Nanobody designs against a DUF3240 domain-containing protein

The target was a DUF3240 domain-containing protein from a Spirochaetaceae bacterium.

Target sequence: MDVTRTEIIANRALEEDIIERLREHGVPPLYTKVPAVHGAGSSGERHGDHVWPEENVLFLFYTDGAVARTIVDVVRSIKRQYPDTGVKLYQYQVDAIVL

Starting nanobody: QVQLVESGGGLVQAGGSLRLSCAASGRTSRTFPMGWFRQAQGKEREFVATIYVSDSSTYYTNSVKGRFTISRDDATNTVYLQMNSLKPEDTAIYYCAARVLPPRDGNSPSDIKVYWGQGTQVTVSS

Backbone model:
Amino acid sequence: MDVTRTEIIANRALEEDIIERLREHGVPPLYTKVPAVHGAGSSGERHGDHVWPEENVLFLFYTDGAVARTIVDVVRSIKRQYPDTGVKLYQYQVDAIVL
Amino acid sequence: QVQLVESGGGLVQAGGSLRLSCAASGRTSRTFPMGWFRQAQGKEREFVATIYVSDSSTYYTNSVKGRFTISRDDATNTVYLQMNSLKPEDTAIYYCAARVLPPRDGNSPSDIKVYWGQGTQVTVSS
């Protein structure tokens, strides 16, 4: 079975919205989340006079191609809704080794 | 749309403790994250502490680490800042803040907004 790895790197302010929307579109909640804190050159500073320390979140999904396409569509809609907020998505095929 | 109300400020002697509260009301179902900032007279507002709703992870500015603890009560949507071992340099107006996603049913596109409370004065005397 073909397995697609999907990586979502997003501003952590979007974390719960990403999870909620993916679940609403039938994507299983089987992911690994890695928070990362990198303060140089804040990517989330768009409005207001004060800098909130910015943090990104990394989601890793391993799914079939249909679910992977659904993830892409959901993330695209999030990016359209919050165009100034950082969201990046990468995908590639991997071998799933049966153990 | 989101209203943040701070309480618990006041006058305290150095070495003392205070607990600040921030009650969030309004459209809070999409609040991510919440935190505290402070502004001393004549200075820019600075970050103090934040807590993330999803996993309760916390971050502190270096000057308060080990003395202040941020926490959240999910049932009441209230964030607290326990301030121990207070020093005169902690004197400031303390502001609660929240990042809030606009309702998904609203006009798009939209940006994440930061909401601020009115502030509560903390004064630490020698």

All structures and outcomes here were computed by predicting each complex and scoring its interface, and none was measured.

1. P33D, D55M and R99E reduced predicted binding relative to the starting design. Binder P33 and R99 had rested against target W52, with R99 also forming a salt bridge to target E54, while binder D55 had paired with target R12 and K33. The variant could not be placed reliably. Removing those charge pairs and putting acids near target E54 probably hurt, though the edits could not be separated. The starting design stayed the running best.

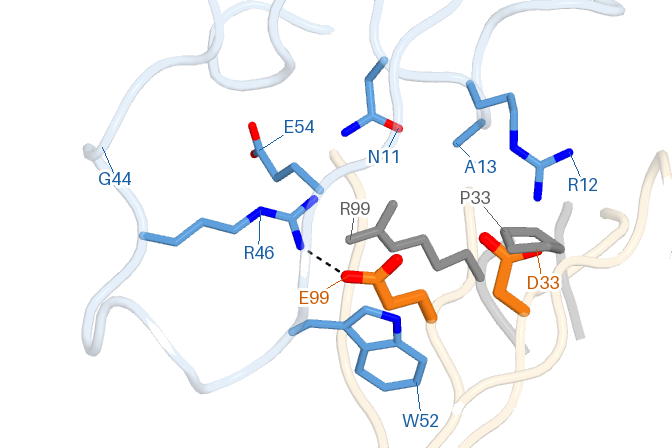
Binder edits R99E and P33D near target R12, W52 and E54, with old side chains gray, new ones orange and target residues blue. In every panel, a dashed line is a polar contact in that particular model; the description keeps to bonds found in a majority of the models.

2. V53R and P102H left predicted binding about unchanged. Binder V53 had only leaned on target E16, whereas arginine made a salt bridge with it. Histidine at 102 merely grazed target Y82, which the proline had packed against. A gain at one site may have offset a loss at the other, although neighboring CDR3 contacts shifted too. Neither edit was kept.

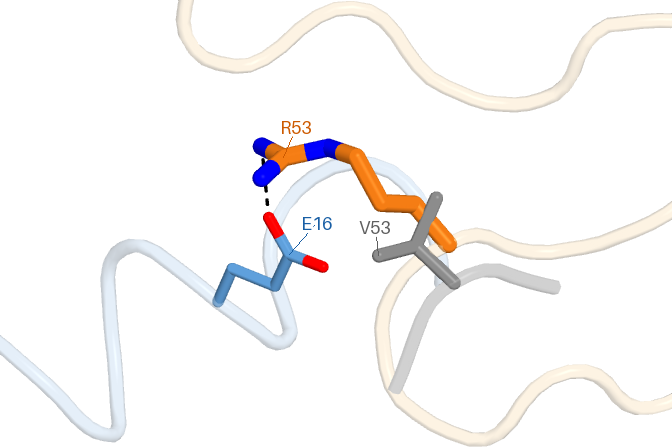
Binder edit V53R beside target E16.

3. With R30S, R99N and S108G, the modelled interaction got weaker. Binder R30 and R99 had formed salt bridges with target D17 and E54 respectively, while binder S108 had no consistent contact. No dependable pose emerged. Short neutral side chains cannot replace those charge pairs, which made the lost arginines the likelier cause. The edits were dropped.

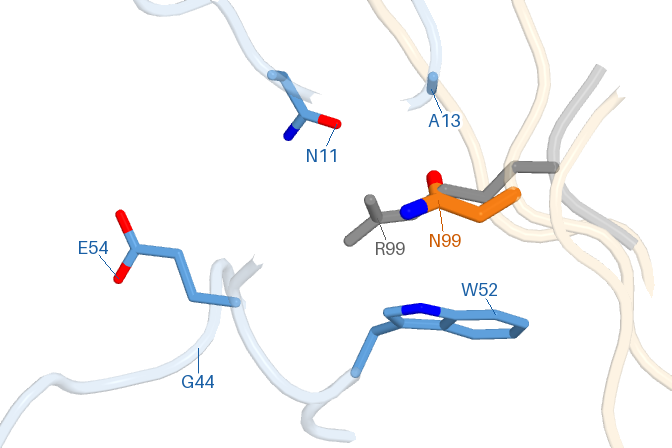
Binder edit R99N with target A13, W52 and E54.

4. P33A and V53R improved predicted binding, and this design became the running best. Binder R53 again paired with target E16, and the smaller A33 kept only a marginal contact with target W52. Elsewhere, binder R30 gained a hydrogen bond to target Y82, and binder S54 gained one to target R12. Arginine suited its acidic neighbor, but it had brought no net gain in design 2, so the improvement could be credited only to the pair.

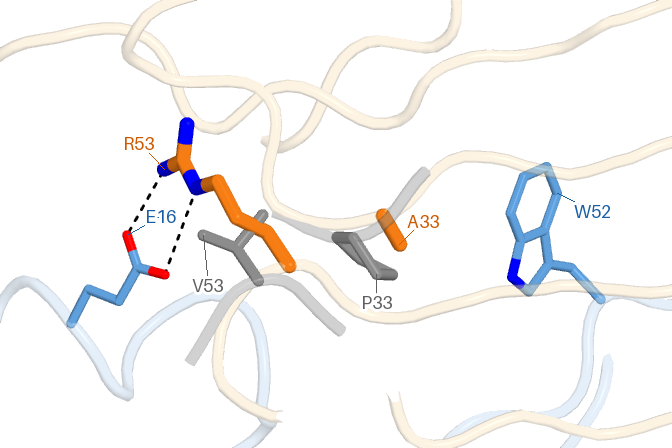
Binder edits V53R and P33A with target E16 and W52.

5. F32Y and L101V were level with the running best by the score. Tyrosine kept the phenylalanine's contact with target A13 and also reached target R12. The shorter valine still touched target A13 and Y82 but gave up L14. These small changes in packing may have cancelled, and design 4 remained the running best.

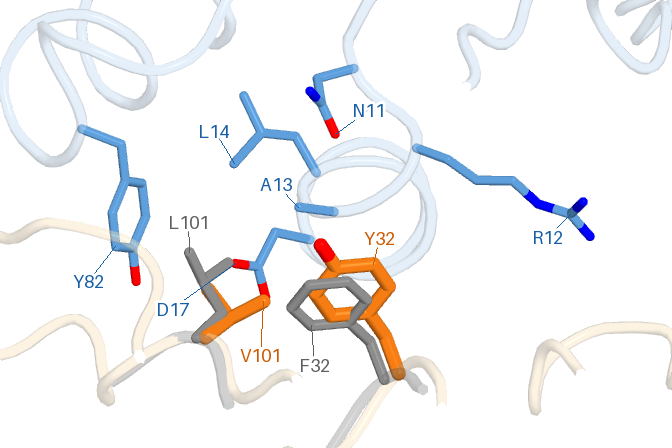
Binder edits L101V and F32Y among target R12, A13, L14 and Y82.

6. Pairing F32Y with A98G made little difference to predicted binding. Binder Y32 again lay against target R12 and A13, while position 98 went from no steady contact to brushing target W52. Binder D55 picked up a salt bridge with target K33 but also came near the like-charged target E15, and binder S110 lost its backbone hydrogen bond with target Q81. The exchange looked roughly even, and the pair was not carried forward.

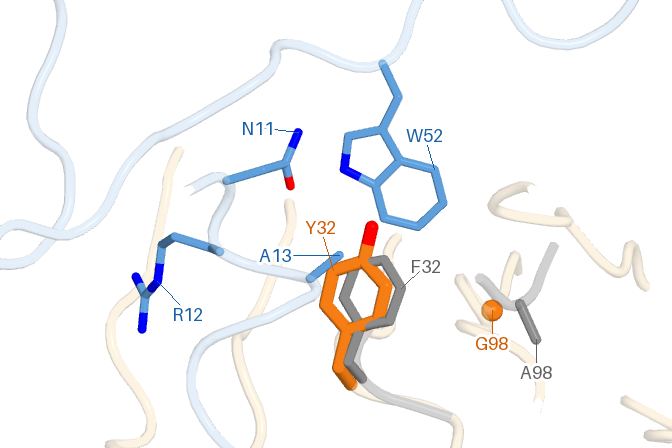
Binder edits F32Y and A98G with target R12, A13 and W52.

7. T50W, D55E and R99Y greatly reduced predicted binding and were discarded. Binder T50 and R99 had both packed against target W52, and binder D55 had paired with target R12. Without a trustworthy pose, the cause could only be inferred. The aromatic rings may have crowded the space for target W52, tyrosine could not replace the salt bridge to target E54, and glutamate kept the charge at 55 but changed its reach.

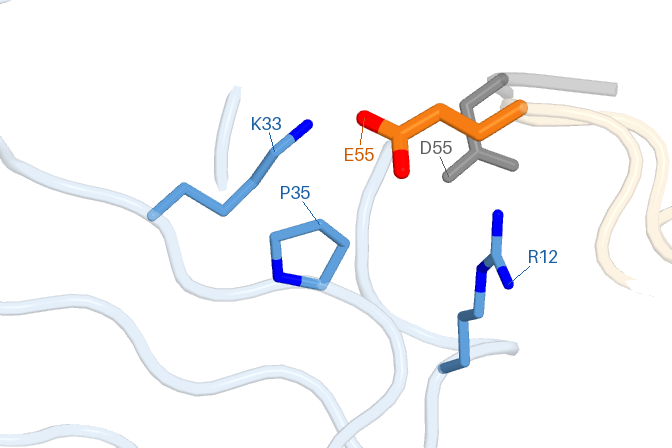
Binder edit D55E near target R12, K33 and P35.

8. The design with R30K, R99N and D111N was far inferior by the score and was set aside. Binder R30 had engaged target D17 and Y82, binder R99 had engaged target W52 and E54, and binder D111 had sat near another acid, target D84. The new contacts could not be modelled reliably. Since lysine preserved a positive charge and D111N should have eased repulsion, R99N was the main suspect, although it was never tested alone.

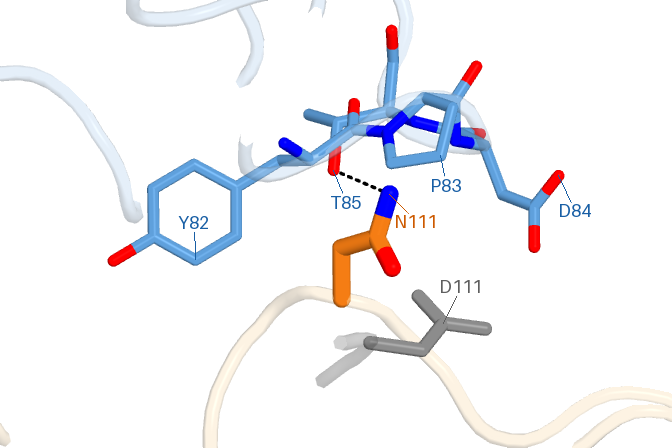
Binder edit D111N beside target Y82, P83, D84 and T85.

9. F32Y, L101V and P102H made the modelled interaction stronger, and all three entered the running best. Binder Y32 and V101 packed as in design 5, which differed only in lacking P102H, so the histidine tipped the result in this background. Its own contacts did not explain why: it hardly touched target Y82, to which the proline's backbone had hydrogen-bonded. The effect may have been indirect, since binder F47 gained contact with target W52 and binder S54 gained a backbone hydrogen bond to target E16. P102H had given no net benefit in design 2, so context seemed to matter.

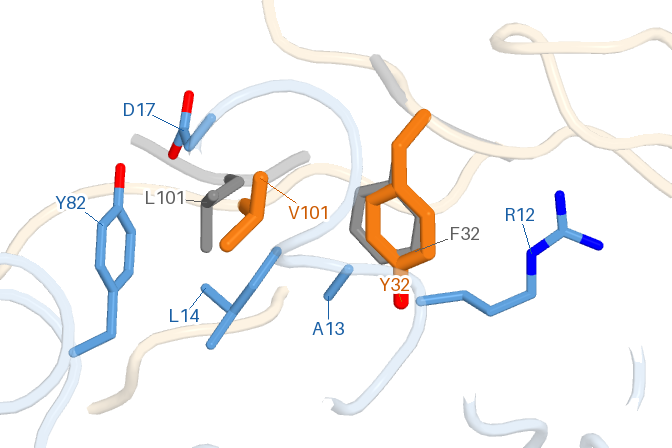
Binder edits L101V and F32Y with target R12, A13, L14 and Y82.

10. After A98G and S110A, predicted binding was essentially unchanged. Binder position 98 only skimmed target W52 with either residue. Serine 110 had been in faint contact with target D84, whereas alanine settled against target Y82. Meanwhile binder D111 lost its contacts with those two target residues, favorable and repulsive alike, which may have evened things out. Design 9 remained the running best.

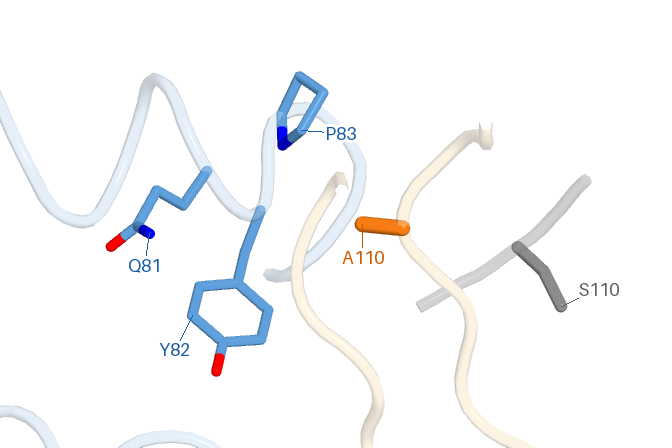
Binder edit S110A near target Q81, Y82 and P83, with the old binder laid onto the new pose.

11. Y32W, S54R and Y59R made the modelled interaction much weaker and were not kept. Tryptophan covered the same target residues as tyrosine, and binder R59 added a hydrogen bond to target H38. At 54, arginine formed a salt bridge with target E15, but it gave up serine's hydrogen bonds to target R12 and E16 and approached the positive target K33. Binder R53 also lost its pairing with target E16. A long cation at 54 probably disrupted a polar network that suited a small residue.

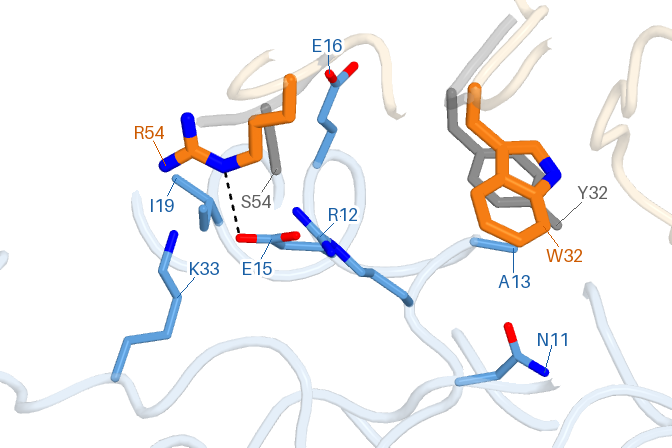
Binder edits S54R and Y32W among target R12, A13, E15, E16, I19 and K33.

12. S57T, D105T and S110A gave a design that was superior by the score and became the running best. Threonine 57 preserved serine's hydrogen bond to target R12 and, with its extra methyl group, also packed against target P35. Binder A110 rested on target Y82, while position 105 had no lasting contact before or after. S110A had brought no net gain in design 10, making S57T an appealing explanation, but removing the charge at 105 could also have contributed.

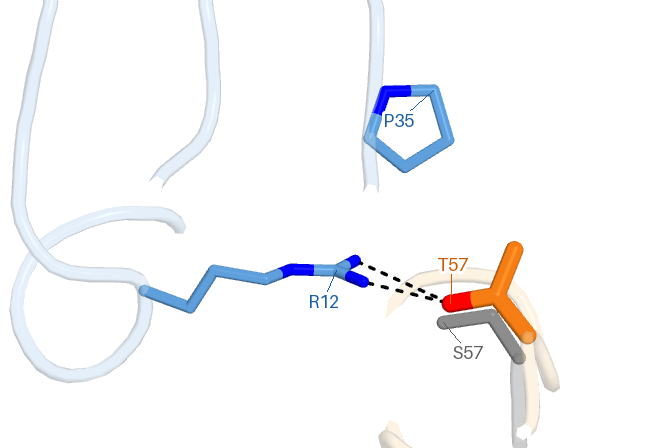
Binder edit S57T with target R12 and P35.

13. Predicted binding was sharply reduced by Y52F and R53Q, so neither was retained. Phenylalanine lay against target R12 and E55 just as tyrosine had. Glutamine lost the salt bridge to target E16 and scarcely reached that residue, and binder T57 came away from target P35. The missing charge pair was the most visible cause, though a role for the tyrosine hydroxyl could not be excluded.

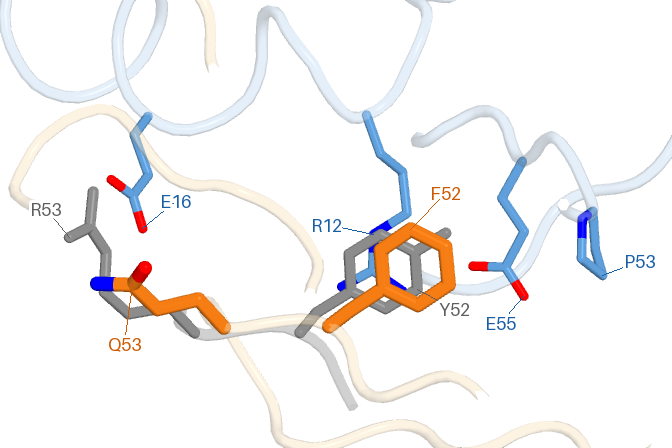
Binder edits Y52F and R53Q near target R12, E16, P53 and E55.

14. R30H, R99S and P103G were far inferior to the running best by the score and were rejected. The binder arginines had paired with target D17 and E54, and the proline had lain against target Q81 and Y82. The prediction gave no convincing placement. Losing both salt bridges, shrinking the side chain beside target W52 and loosening CDR3 with glycine could each have played a part.

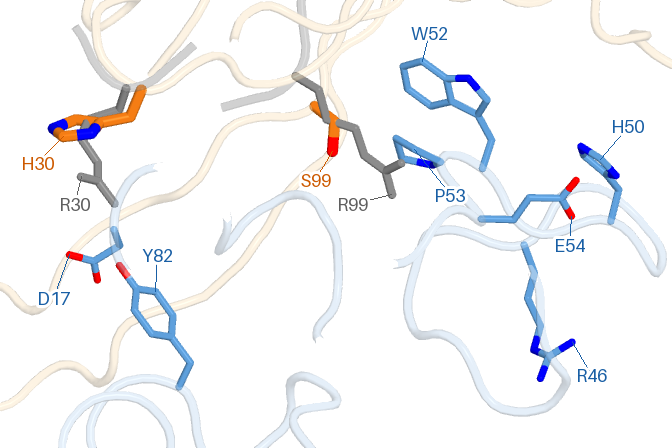
Binder edits R99S and R30H with target D17, W52, E54 and Y82.

15. T57A with R104L reduced predicted binding, leaving the running best as it was. Alanine, lacking a hydroxyl, lost the hydrogen bond to target R12 as well as the packing against target P35. Leucine kept the backbone hydrogen bond to target Q81, which needs no particular side-chain group, but no longer reached target P83. Either loss could have accounted for the decline.

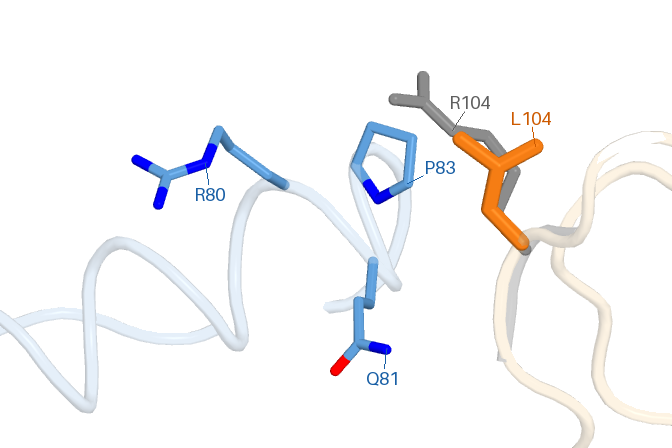
Binder edit R104L beside target R80, Q81 and P83.

16. The modelled interaction got far weaker with Y32V, D55H and P103L, and none was adopted. Binder Y32 had covered target R12 and A13, binder D55 had bridged target R12 and K33, and binder P103 had touched target Q81 and Y82. The new pose was too uncertain to read. Removing the acid from between two basic residues was plausibly costly, as were losing the aromatic ring and the proline's rigidity.

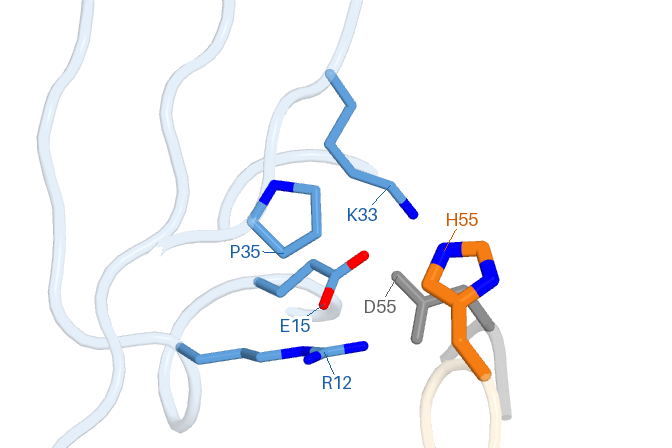
Binder edit D55H among target R12, E15, K33 and P35.

17. R53P and S54T caused a large reduction in predicted binding and were dropped. Binder R53 had paired with target E16, and binder S54 had hydrogen-bonded to target R12, E15 and E16. No reliable complex was predicted. Proline removed the charge and may have distorted CDR2, while threonine's extra methyl may have fitted poorly among such close polar contacts.

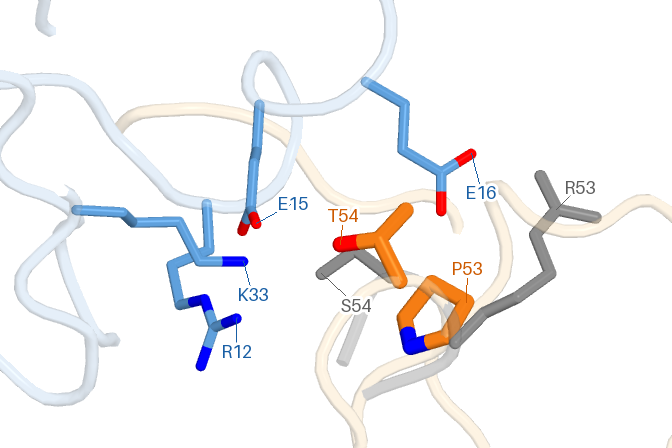
Binder edits S54T and R53P near target R12, E15, E16 and K33, with the variant laid onto the earlier design's pose.

18. T50V, P103Y and R104H proved much inferior by the score and were not carried forward. Valine still packed against target W52 but could not make threonine's hydrogen bond to it. Tyrosine 103 stayed on target Y82 and found a hydrogen bond to target D17, but left target Q81. Histidine 104 made no steady contact, losing even the backbone bond to target Q81. Hydrogen bonds from binder R30 and T57 also disappeared, suggesting a disturbance that spread beyond the edited sites.

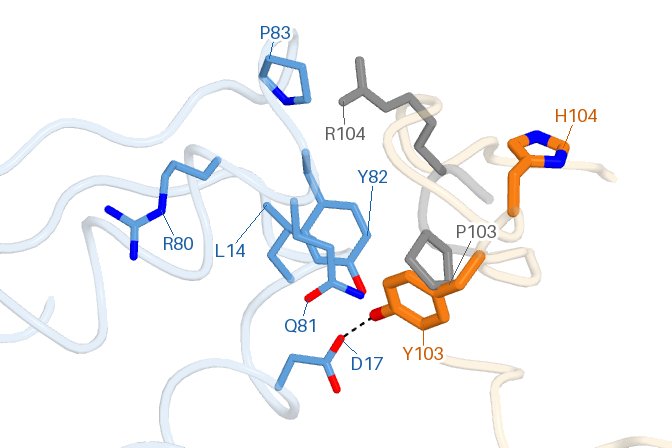
Binder edits P103Y and R104H with target D17, Q81, Y82 and P83.

The best design overall was design 12, which carried F32Y, P33A, V53R, S57T, L101V, P102H, D105T and S110A. Its interface was confidently modelled, and its predicted binding was greatly improved over the start.

Final nanobody: QVQLVESGGGLVQAGGSLRLSCAASGRTSRTYAMGWFRQAQGKEREFVATIYRSDSTTYYTNSVKGRFTISRDDATNTVYLQMNSLKPEDTAIYYCAARVVHPRTGNSPADIKVYWGQGTQVTVSS

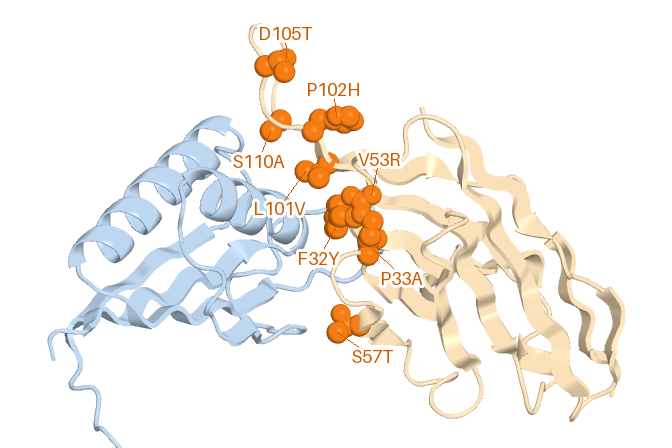
The whole final complex, with the target pale blue, the binder pale orange and the side chains that differ from the start as orange spheres.

Against this target, the predictions favored matched charges: binder R30 facing target D17, R53 facing target E16, R99 facing target E54, and D55 between target R12 and K33. Every design that replaced binder R30, D55 or R99, or removed R53, had weaker predicted binding, although each carried other edits too. Around target R12, the preferred binder combined hydrogen-bonding serine at 54 and threonine at 57 with tyrosines at 32 and 52.

The models also favored enclosing target W52 with binder F37, T50, A97, R99 and V114, with the hydroxyl at 50 supplying a hydrogen bond. Along target Q81 to P83, they favored compact nonpolar side chains at binder 101, 103 and 110, plus the backbone bond and packing of R104. Histidine at binder 102 helped in one background despite little direct contact. The changes to avoid, as far as these combined edits could show, were neutralizing or reversing the paired charges, adding bulk at binder 50 or 54, removing the hydroxyl at 50 or 57, and replacing P103 or R104.